Weighing substitutions in a minibinder against a Listeria TNT domain-containing protein

The target is a TNT domain-containing protein from Listeria, or possibly one domain of it.

Target sequence: MEFRGDSRTSKHFVPKKVTLENGEIAYKAKGDVLVRSPKYLDESGNIKWPEADGFVVDTAGKPITVNANLKAGQIIDRYGDPFGKFTSPVENGKILAYDTRGLPYPESAKVYRQYKVVKDINIENVQKAYDNLSPVEQNKLTNEMIRYKFSLEDIANPKSGKIAKVFGAGGGTQVQMGTVVAWYEKMNLLKEIK

Starting binder sequence: MSKEAQKKILEVVEDYLKKFPEIAKKSVEKFEEIFKKADKLTKEELLESLKIALVHLLDGGQEAFADDIMLEVRKLIKEDEEANQ

A model of the two together, with the target as the first chain:
Amino acid sequence: MEFRGDSRTSKHFVPKKVTLENGEIAYKAKGDVLVRSPKYLDESGNIKWPEADGFVVDTAGKPITVNANLKAGQIIDRYGDPFGKFTSPVENGKILAYDTRGLPYPESAKVYRQYKVVKDINIENVQKAYDNLSPVEQNKLTNEMIRYKFSLEDIANPKSGKIAKVFGAGGGTQVQMGTVVAWYEKMNLLKEIK
Amino acid sequence: MSKEAQKKILEVVEDYLKKFPEIAKKSVEKFEEIFKKADKLTKEELLESLKIALVHLLDGGQEAFADDIMLEVRKLIKEDEEANQ
């Protein structure tokens, strides 16, 4: 069956295919943003971001998450700089396949980083870490918590859940941190494995 | 950084967040506050502050726009630096 919609009379963004330095194929979205598949873009060339932060949801549309309960010695990883909140577990040396992570970007467009959990991520250790910040950094974090409405309790309780099938296969596990990874590093709760 | 570059950066934020006008307004307001202090920041401190603002002001799937917006922001800052050499 062939249905001929009127797509040729509407404004359709046509993503340009590019080959990255390592040979990876990508597609230019609007604004020179790169995606690994053109099906991740709407007709205007914007990324079709999922609801619920990309978590699998229940029948009411609520994200299915639990407290990650990150313990000292555990490893988590991330594709991207430390100014973001999303990570994934590395269990027994097993790194989740990129296609399971719900990321629309080409893998080579993001720097891969691993972090060791230095201390159990719980309210006691988060409070101690906050108390040990310099007065300047304490004031900066406090102002951000007030302005952006997050708390030490949020920092202490990262959320873990399965990743929906939106950008690729999905089915991996993501851990949404309570603030950016960079703050966990400054608080000596995470340390990048170089 | 020039006032022209600042205006272009605010326009990028508004365009990317046009479907979320309340978030767009708050993001523009925070960027303007950061720009007032920009002479006391290194380039990387400025970019860090802008991204942290976006990451915390966006919710749901909109957080991922922070990477997209910051890509354009870095481009505009580089163009401004080259124009002032």

Every structure and outcome here is a model's prediction, not an experimental result.

Problem: True or false: V55Y, in helix 3 of the binder, strengthens predicted binding.

Solution: False; predicted binding gets far weaker. V55 rests against target K85 and V180, and the tyrosine candidate cannot be placed reliably on the target. The ring is probably too large for a space that suits valine. The starting design stays.

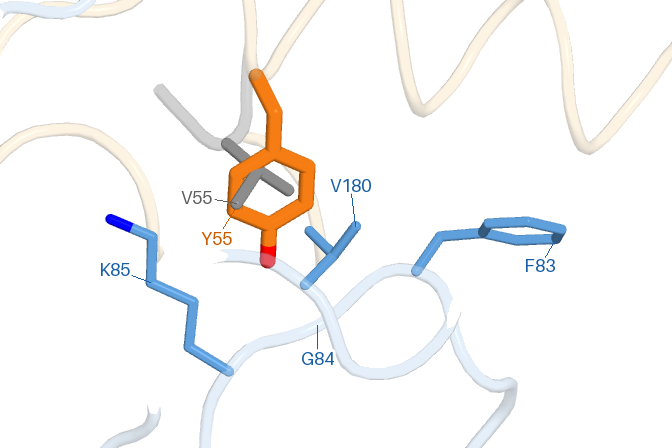
V55Y beside target F83, G84, K85 and V180, with the old side chain gray, the new one orange and target residues blue. In every panel, a dashed line is a polar contact in that particular model; some don't hold up in repeat predictions, and the text doesn't count them.

Problem: In your view, does F65I, in helix 4, make the binder stick better in the model?

Solution: Yes, it improves predicted binding. Both side chains lie against target W49, but the smaller isoleucine may let its neighbors settle closer. Binder Q62 now reaches that tryptophan and binder K30 meets target Y148, although binder K75 loses its salt bridge with target D32. F65I is carried forward.

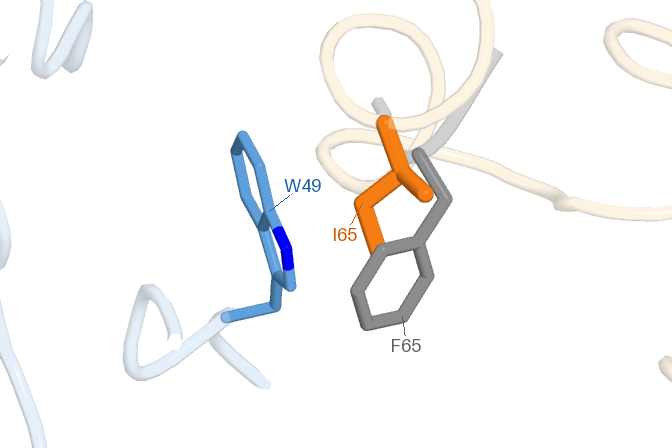
F65I beside target W49.

Problem: Relative to the best design so far, would the loop substitution K18Y be expected to raise or lower binding?

Solution: Lower it, most likely, and by a lot. Binder K18 sits near target K30, so removing one of two positive charges looks attractive, yet the model finds no dependable way to seat this candidate. The contacts do not explain why. K18 stays.

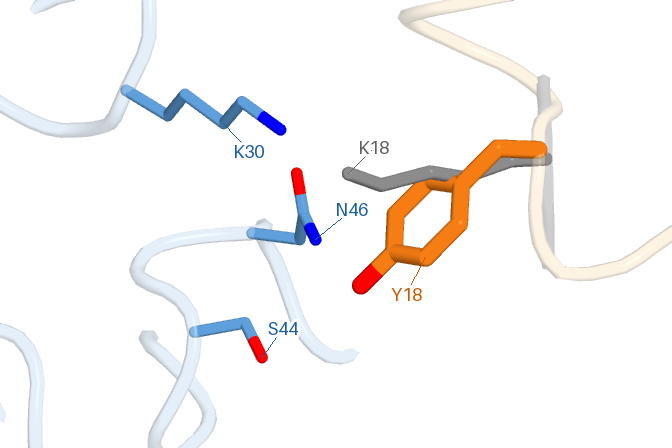
K18Y, overlaid on the earlier design's pose, near target K30, S44 and N46.

Problem: True or false: the loop substitution Q62I tightens modelled binding.

Solution: False; modelled binding drops sharply. Q62 touches target W49, and with isoleucine the binder's placement becomes uncertain. A greasy side chain might seem a good partner for tryptophan, but branching close to the backbone may strain this loop. Q62 is kept.

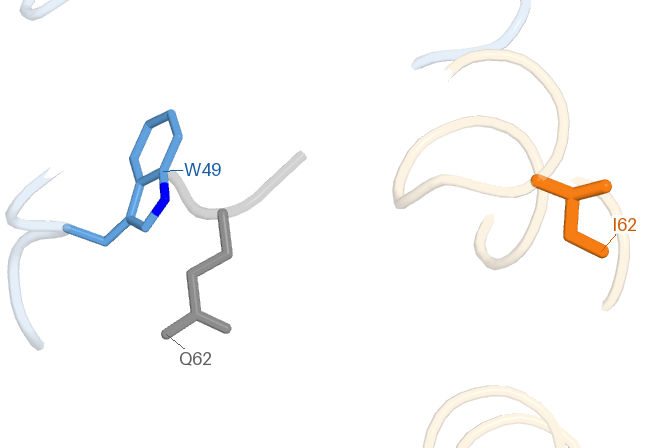
Q62I, overlaid on the earlier design's pose, near target W49.

Problem: What is your view of E48D in helix 3 with G60A in a loop: do they help the binder stick?

Solution: No, they make predicted binding worse. Binder position 48 contacts target F83 with either acid. G60 makes a backbone hydrogen bond to target D53, which A60 only grazes. Losing that bond may outweigh the contacts gained by binder L71 and K75, but neither substitution is tested alone. Both are dropped.

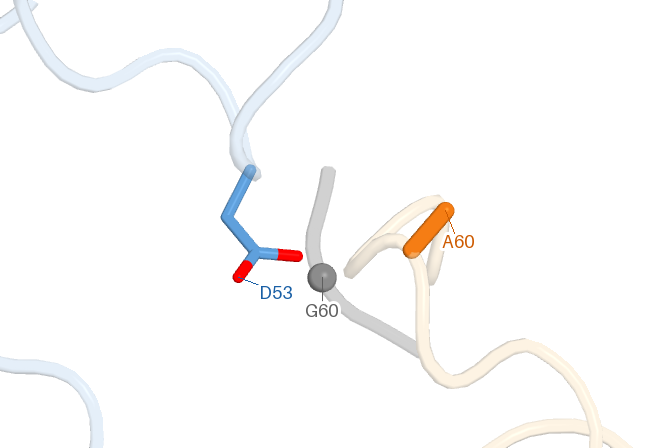
G60A near target D53, with the old binder overlaid on the new pose.

Problem: Against the best design so far, should K51E in helix 3 plus D67T in helix 4 raise or lower binding?

Solution: Lower it greatly, the model predicts. K51 forms a salt bridge with target D81 and leans on target F83, while D67 pairs with target K110. Each also has a like charge nearby, yet replacing both leaves no trustworthy bound arrangement. The lost salt bridges plausibly matter more than any relieved repulsion, though the blame cannot be divided. Neither substitution is kept.

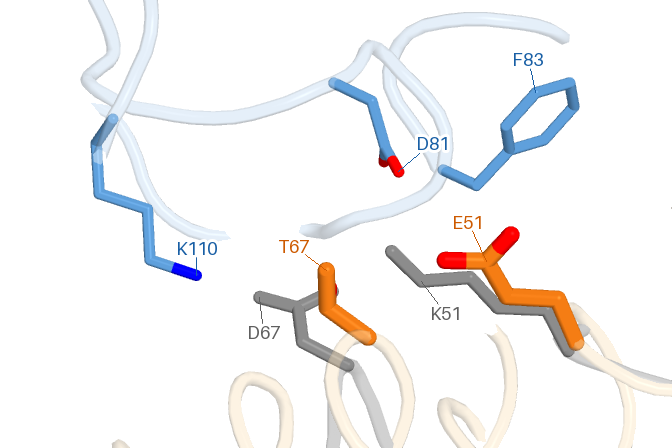
K51E and D67T with target D81, F83 and K110.

Problem: True or false: S49Y, in helix 3, strengthens computed binding.

Solution: False; computed binding gets weaker. Binder S49 only brushes target Y148, whereas the tyrosine lies against target K140. A bulky ring may be a poor match for this charged patch, even though it adds a contact. The candidate is set aside.

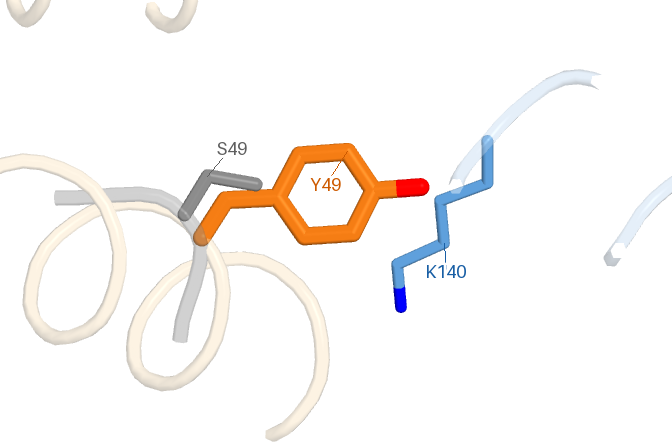
S49Y beside target K140.

Problem: Would you say that the loop substitution K19D makes the binder hold the target better?

Solution: No, it makes predicted binding far worse. K19 forms a salt bridge with target D42, and the aspartate candidate has no reliable placement. Reversing the charge probably turns attraction into repulsion. K19 stays.

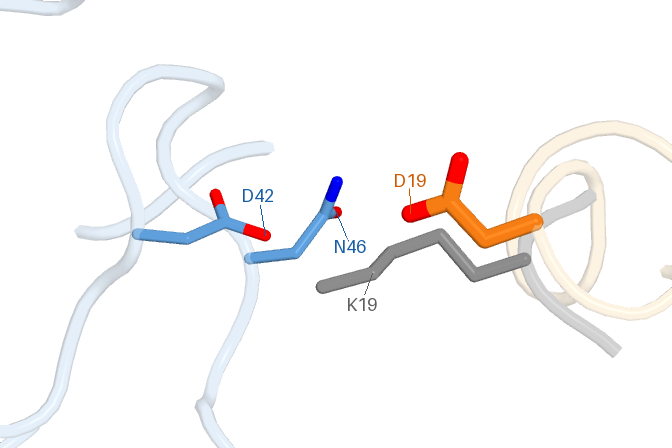
K19D, overlaid on the earlier design's pose, near target D42 and N46.

Problem: Compared with the best design so far, would E63L and I65Y, both in helix 4, be expected to raise or lower binding?

Solution: Lower it steeply, most likely. E63 pairs with target R78, hydrogen-bonds to the backbone of target K85 and touches the flanking G84 and F86. Binder I65 sits against target W49. With both changed, no convincing complex emerges. Leucine cannot make those polar bonds and tyrosine may crowd the tryptophan, so either could be responsible. Both are dropped.

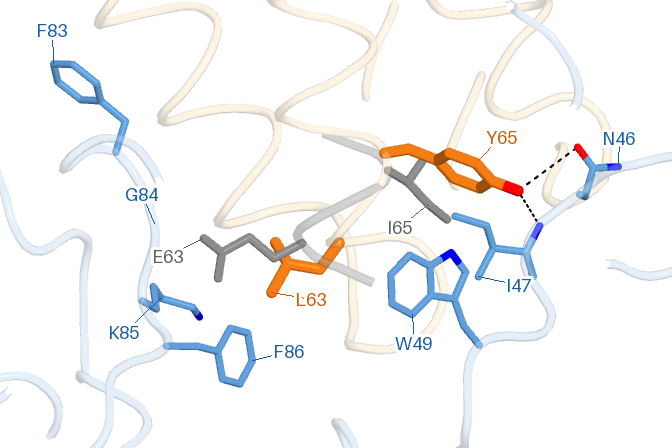
E63L and I65Y among target residues including W49, G84, K85 and F86.

Problem: True or false: K19D in a loop, combined with H56F in helix 3, improves predicted binding.

Solution: False; predicted binding is far weaker. H56 nestles among target Y148, F150 and T179 and hydrogen-bonds to the threonine, which a phenylalanine side chain cannot do. The model cannot settle on a placement, but K19D alone has that effect, so the cost of H56F is unknown. Neither is kept.

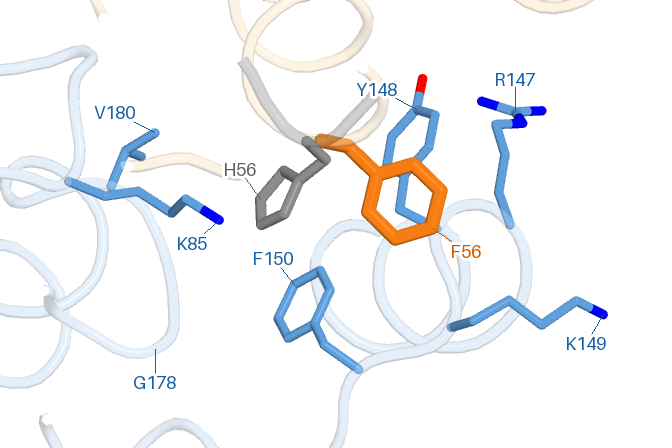
H56F, overlaid on the earlier design's pose, among target residues including Y148, F150, G178 and V180.

Problem: What do you think: does D68S, in helix 4, make the binder stick better?

Solution: Yes, it greatly improves predicted binding. D68 presses against target V33, while serine only skims target V33 and I47. Removing a charge from beside nonpolar side chains may let the binder seat more comfortably. Binder Y16 now meets target K30, and binder L17 and L58 reach target W49 as binder A64 leaves it. D68S is carried forward with F65I.

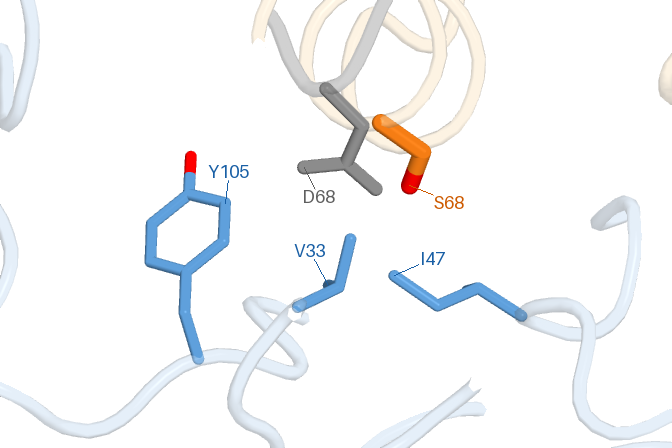
D68S with target V33, I47 and Y105.

Problem: Relative to the best design so far, is the loop substitution K19R likely to raise or lower binding?

Solution: Lower it, by the model's estimate. Arginine preserves the salt bridge with target D42, but binder L17 loses target W49 and binder V55 loses target G84. Contacts gained by binder A64 and S68 apparently do not compensate, suggesting that shape matters here as well as charge. Lysine stays.

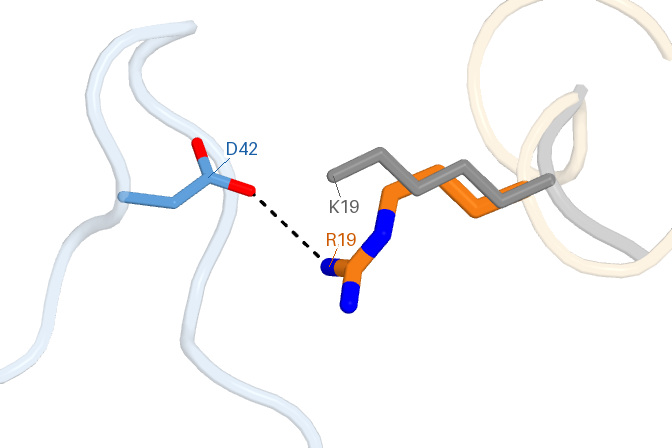
K19R beside target D42.

Problem: True or false: D67Y, in helix 4, strengthens modelled binding.

Solution: False; modelled binding gets much weaker. The salt bridge with target K110 gives way to a ring lying against target Y105 and K110, and binder V55, L57 and A64 each lose a contact. The position seems to need its negative charge, which also fits the earlier candidate containing D67T. D67 is kept.

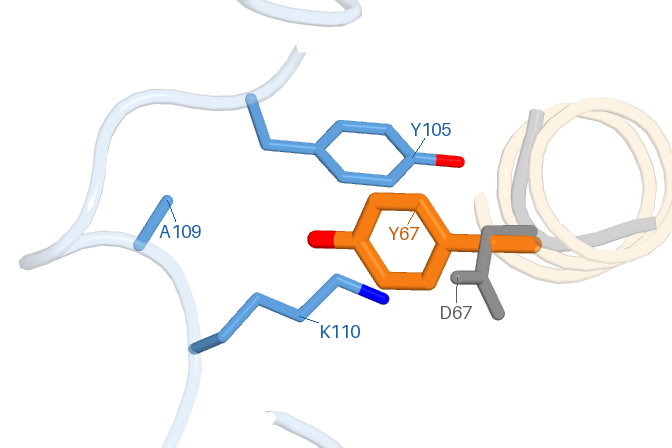
D67Y with target Y105, A109 and K110.

Problem: In your judgment, does L71Y, in helix 4, give the binder a better grip?

Solution: No, it makes predicted binding worse. Leucine has a nonpolar partner in target V33. Tyrosine lies against the charged target D32 instead, probably a poorer match, and binder L17 loses touch with target W49. L71 stays.

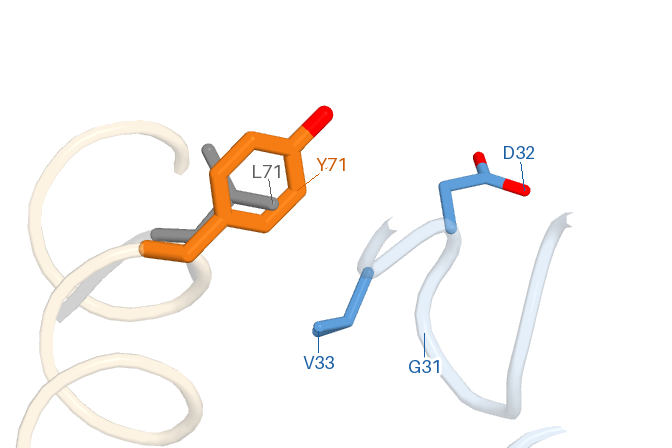
L71Y with target G31, D32 and V33.

Problem: Set against the best design so far, would E63T, in helix 4, be expected to raise or lower binding?

Solution: Lower it, most likely, by a wide margin. Threonine trades the salt bridge with target R78 for a hydrogen bond to target D53 and contact with target F86. Binder A64 and S68 gain contacts, but binder Y16, L17 and F20 lose theirs with target K30 or W49. The long acidic side chain may help orient the whole binder, a reading consistent with the E63L candidate. E63 is kept.

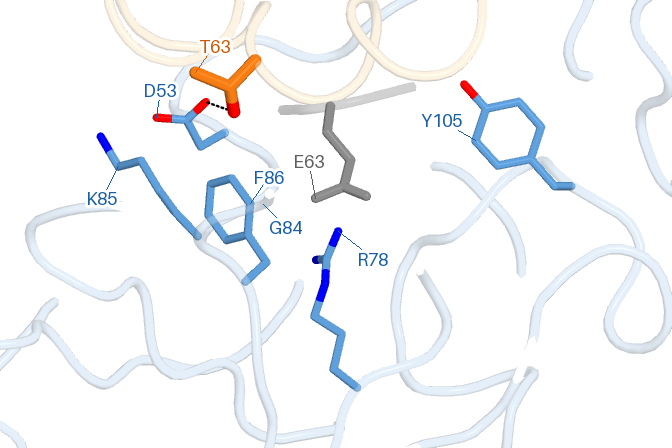
E63T among target residues including D53, R78 and F86.

Problem: True or false: S49D in helix 3, together with D59G in a loop, strengthens predicted binding.

Solution: True, predicted binding improves. Binder S49 has no steady partner, whereas D49 forms a salt bridge with target K140, despite target E144 nearby. Charge may suit this spot better than tyrosine's bulk. Binder D59 makes a backbone hydrogen bond to target W49, while G59 merely brushes target D53, and binder K19 gains a salt bridge with target E43. Neither substitution can take sole credit, and both are carried forward.

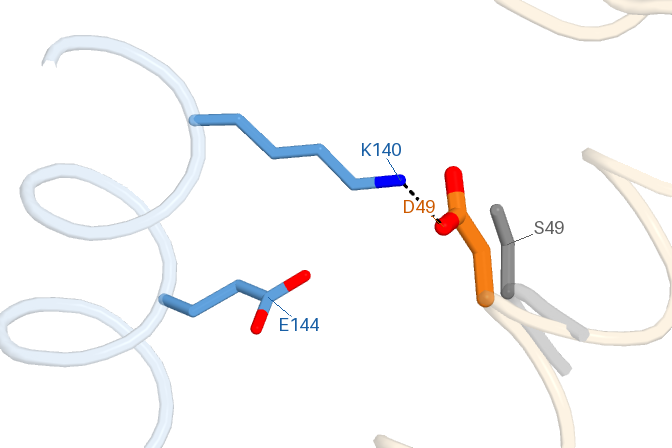
S49D with target K140 and E144.

The best design overall carries S49D, D59G, F65I and D68S. It is predicted to bind far better than the start, and its interface is modelled with confidence.

Final binder sequence: MSKEAQKKILEVVEDYLKKFPEIAKKSVEKFEEIFKKADKLTKEELLEDLKIALVHLLGGGQEAIADSIMLEVRKLIKEDEEANQ

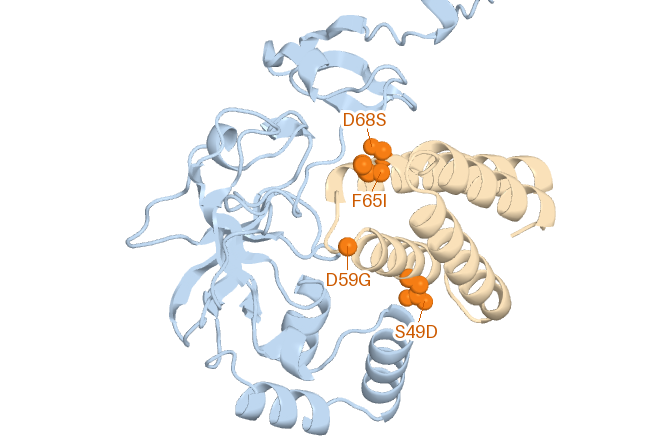
The whole final complex, with the target pale blue, the binder pale orange and side chains that differ from the start as orange spheres.

The predictions favor a binder that covers the target's aromatic residues with well-fitted, mostly nonpolar side chains. Binder L17, F20, I23, L58 and I65 gather around target W49, with isoleucine preferred to phenylalanine at 65. In helix 3, binder I52 covers target F83, and binder A53, H56 and L57 meet target Y148. Elsewhere on the binder, the model prefers compact valine at 55, leucine at 71 and small, neutral serine at 68.

The predictions also favor matched charges: binder K19 with target D42 and E43, binder E63 with target R78, and binder D67 with target K110. Binder K51 opposite target D81 and binder D49 opposite target K140 fit this pattern, though their support comes from paired substitutions. The computed results argue against removing or reversing these charges, swapping binder K19 for arginine or Q62 for isoleucine, and placing tyrosine at binder positions 18, 49, 55, 67 or 71.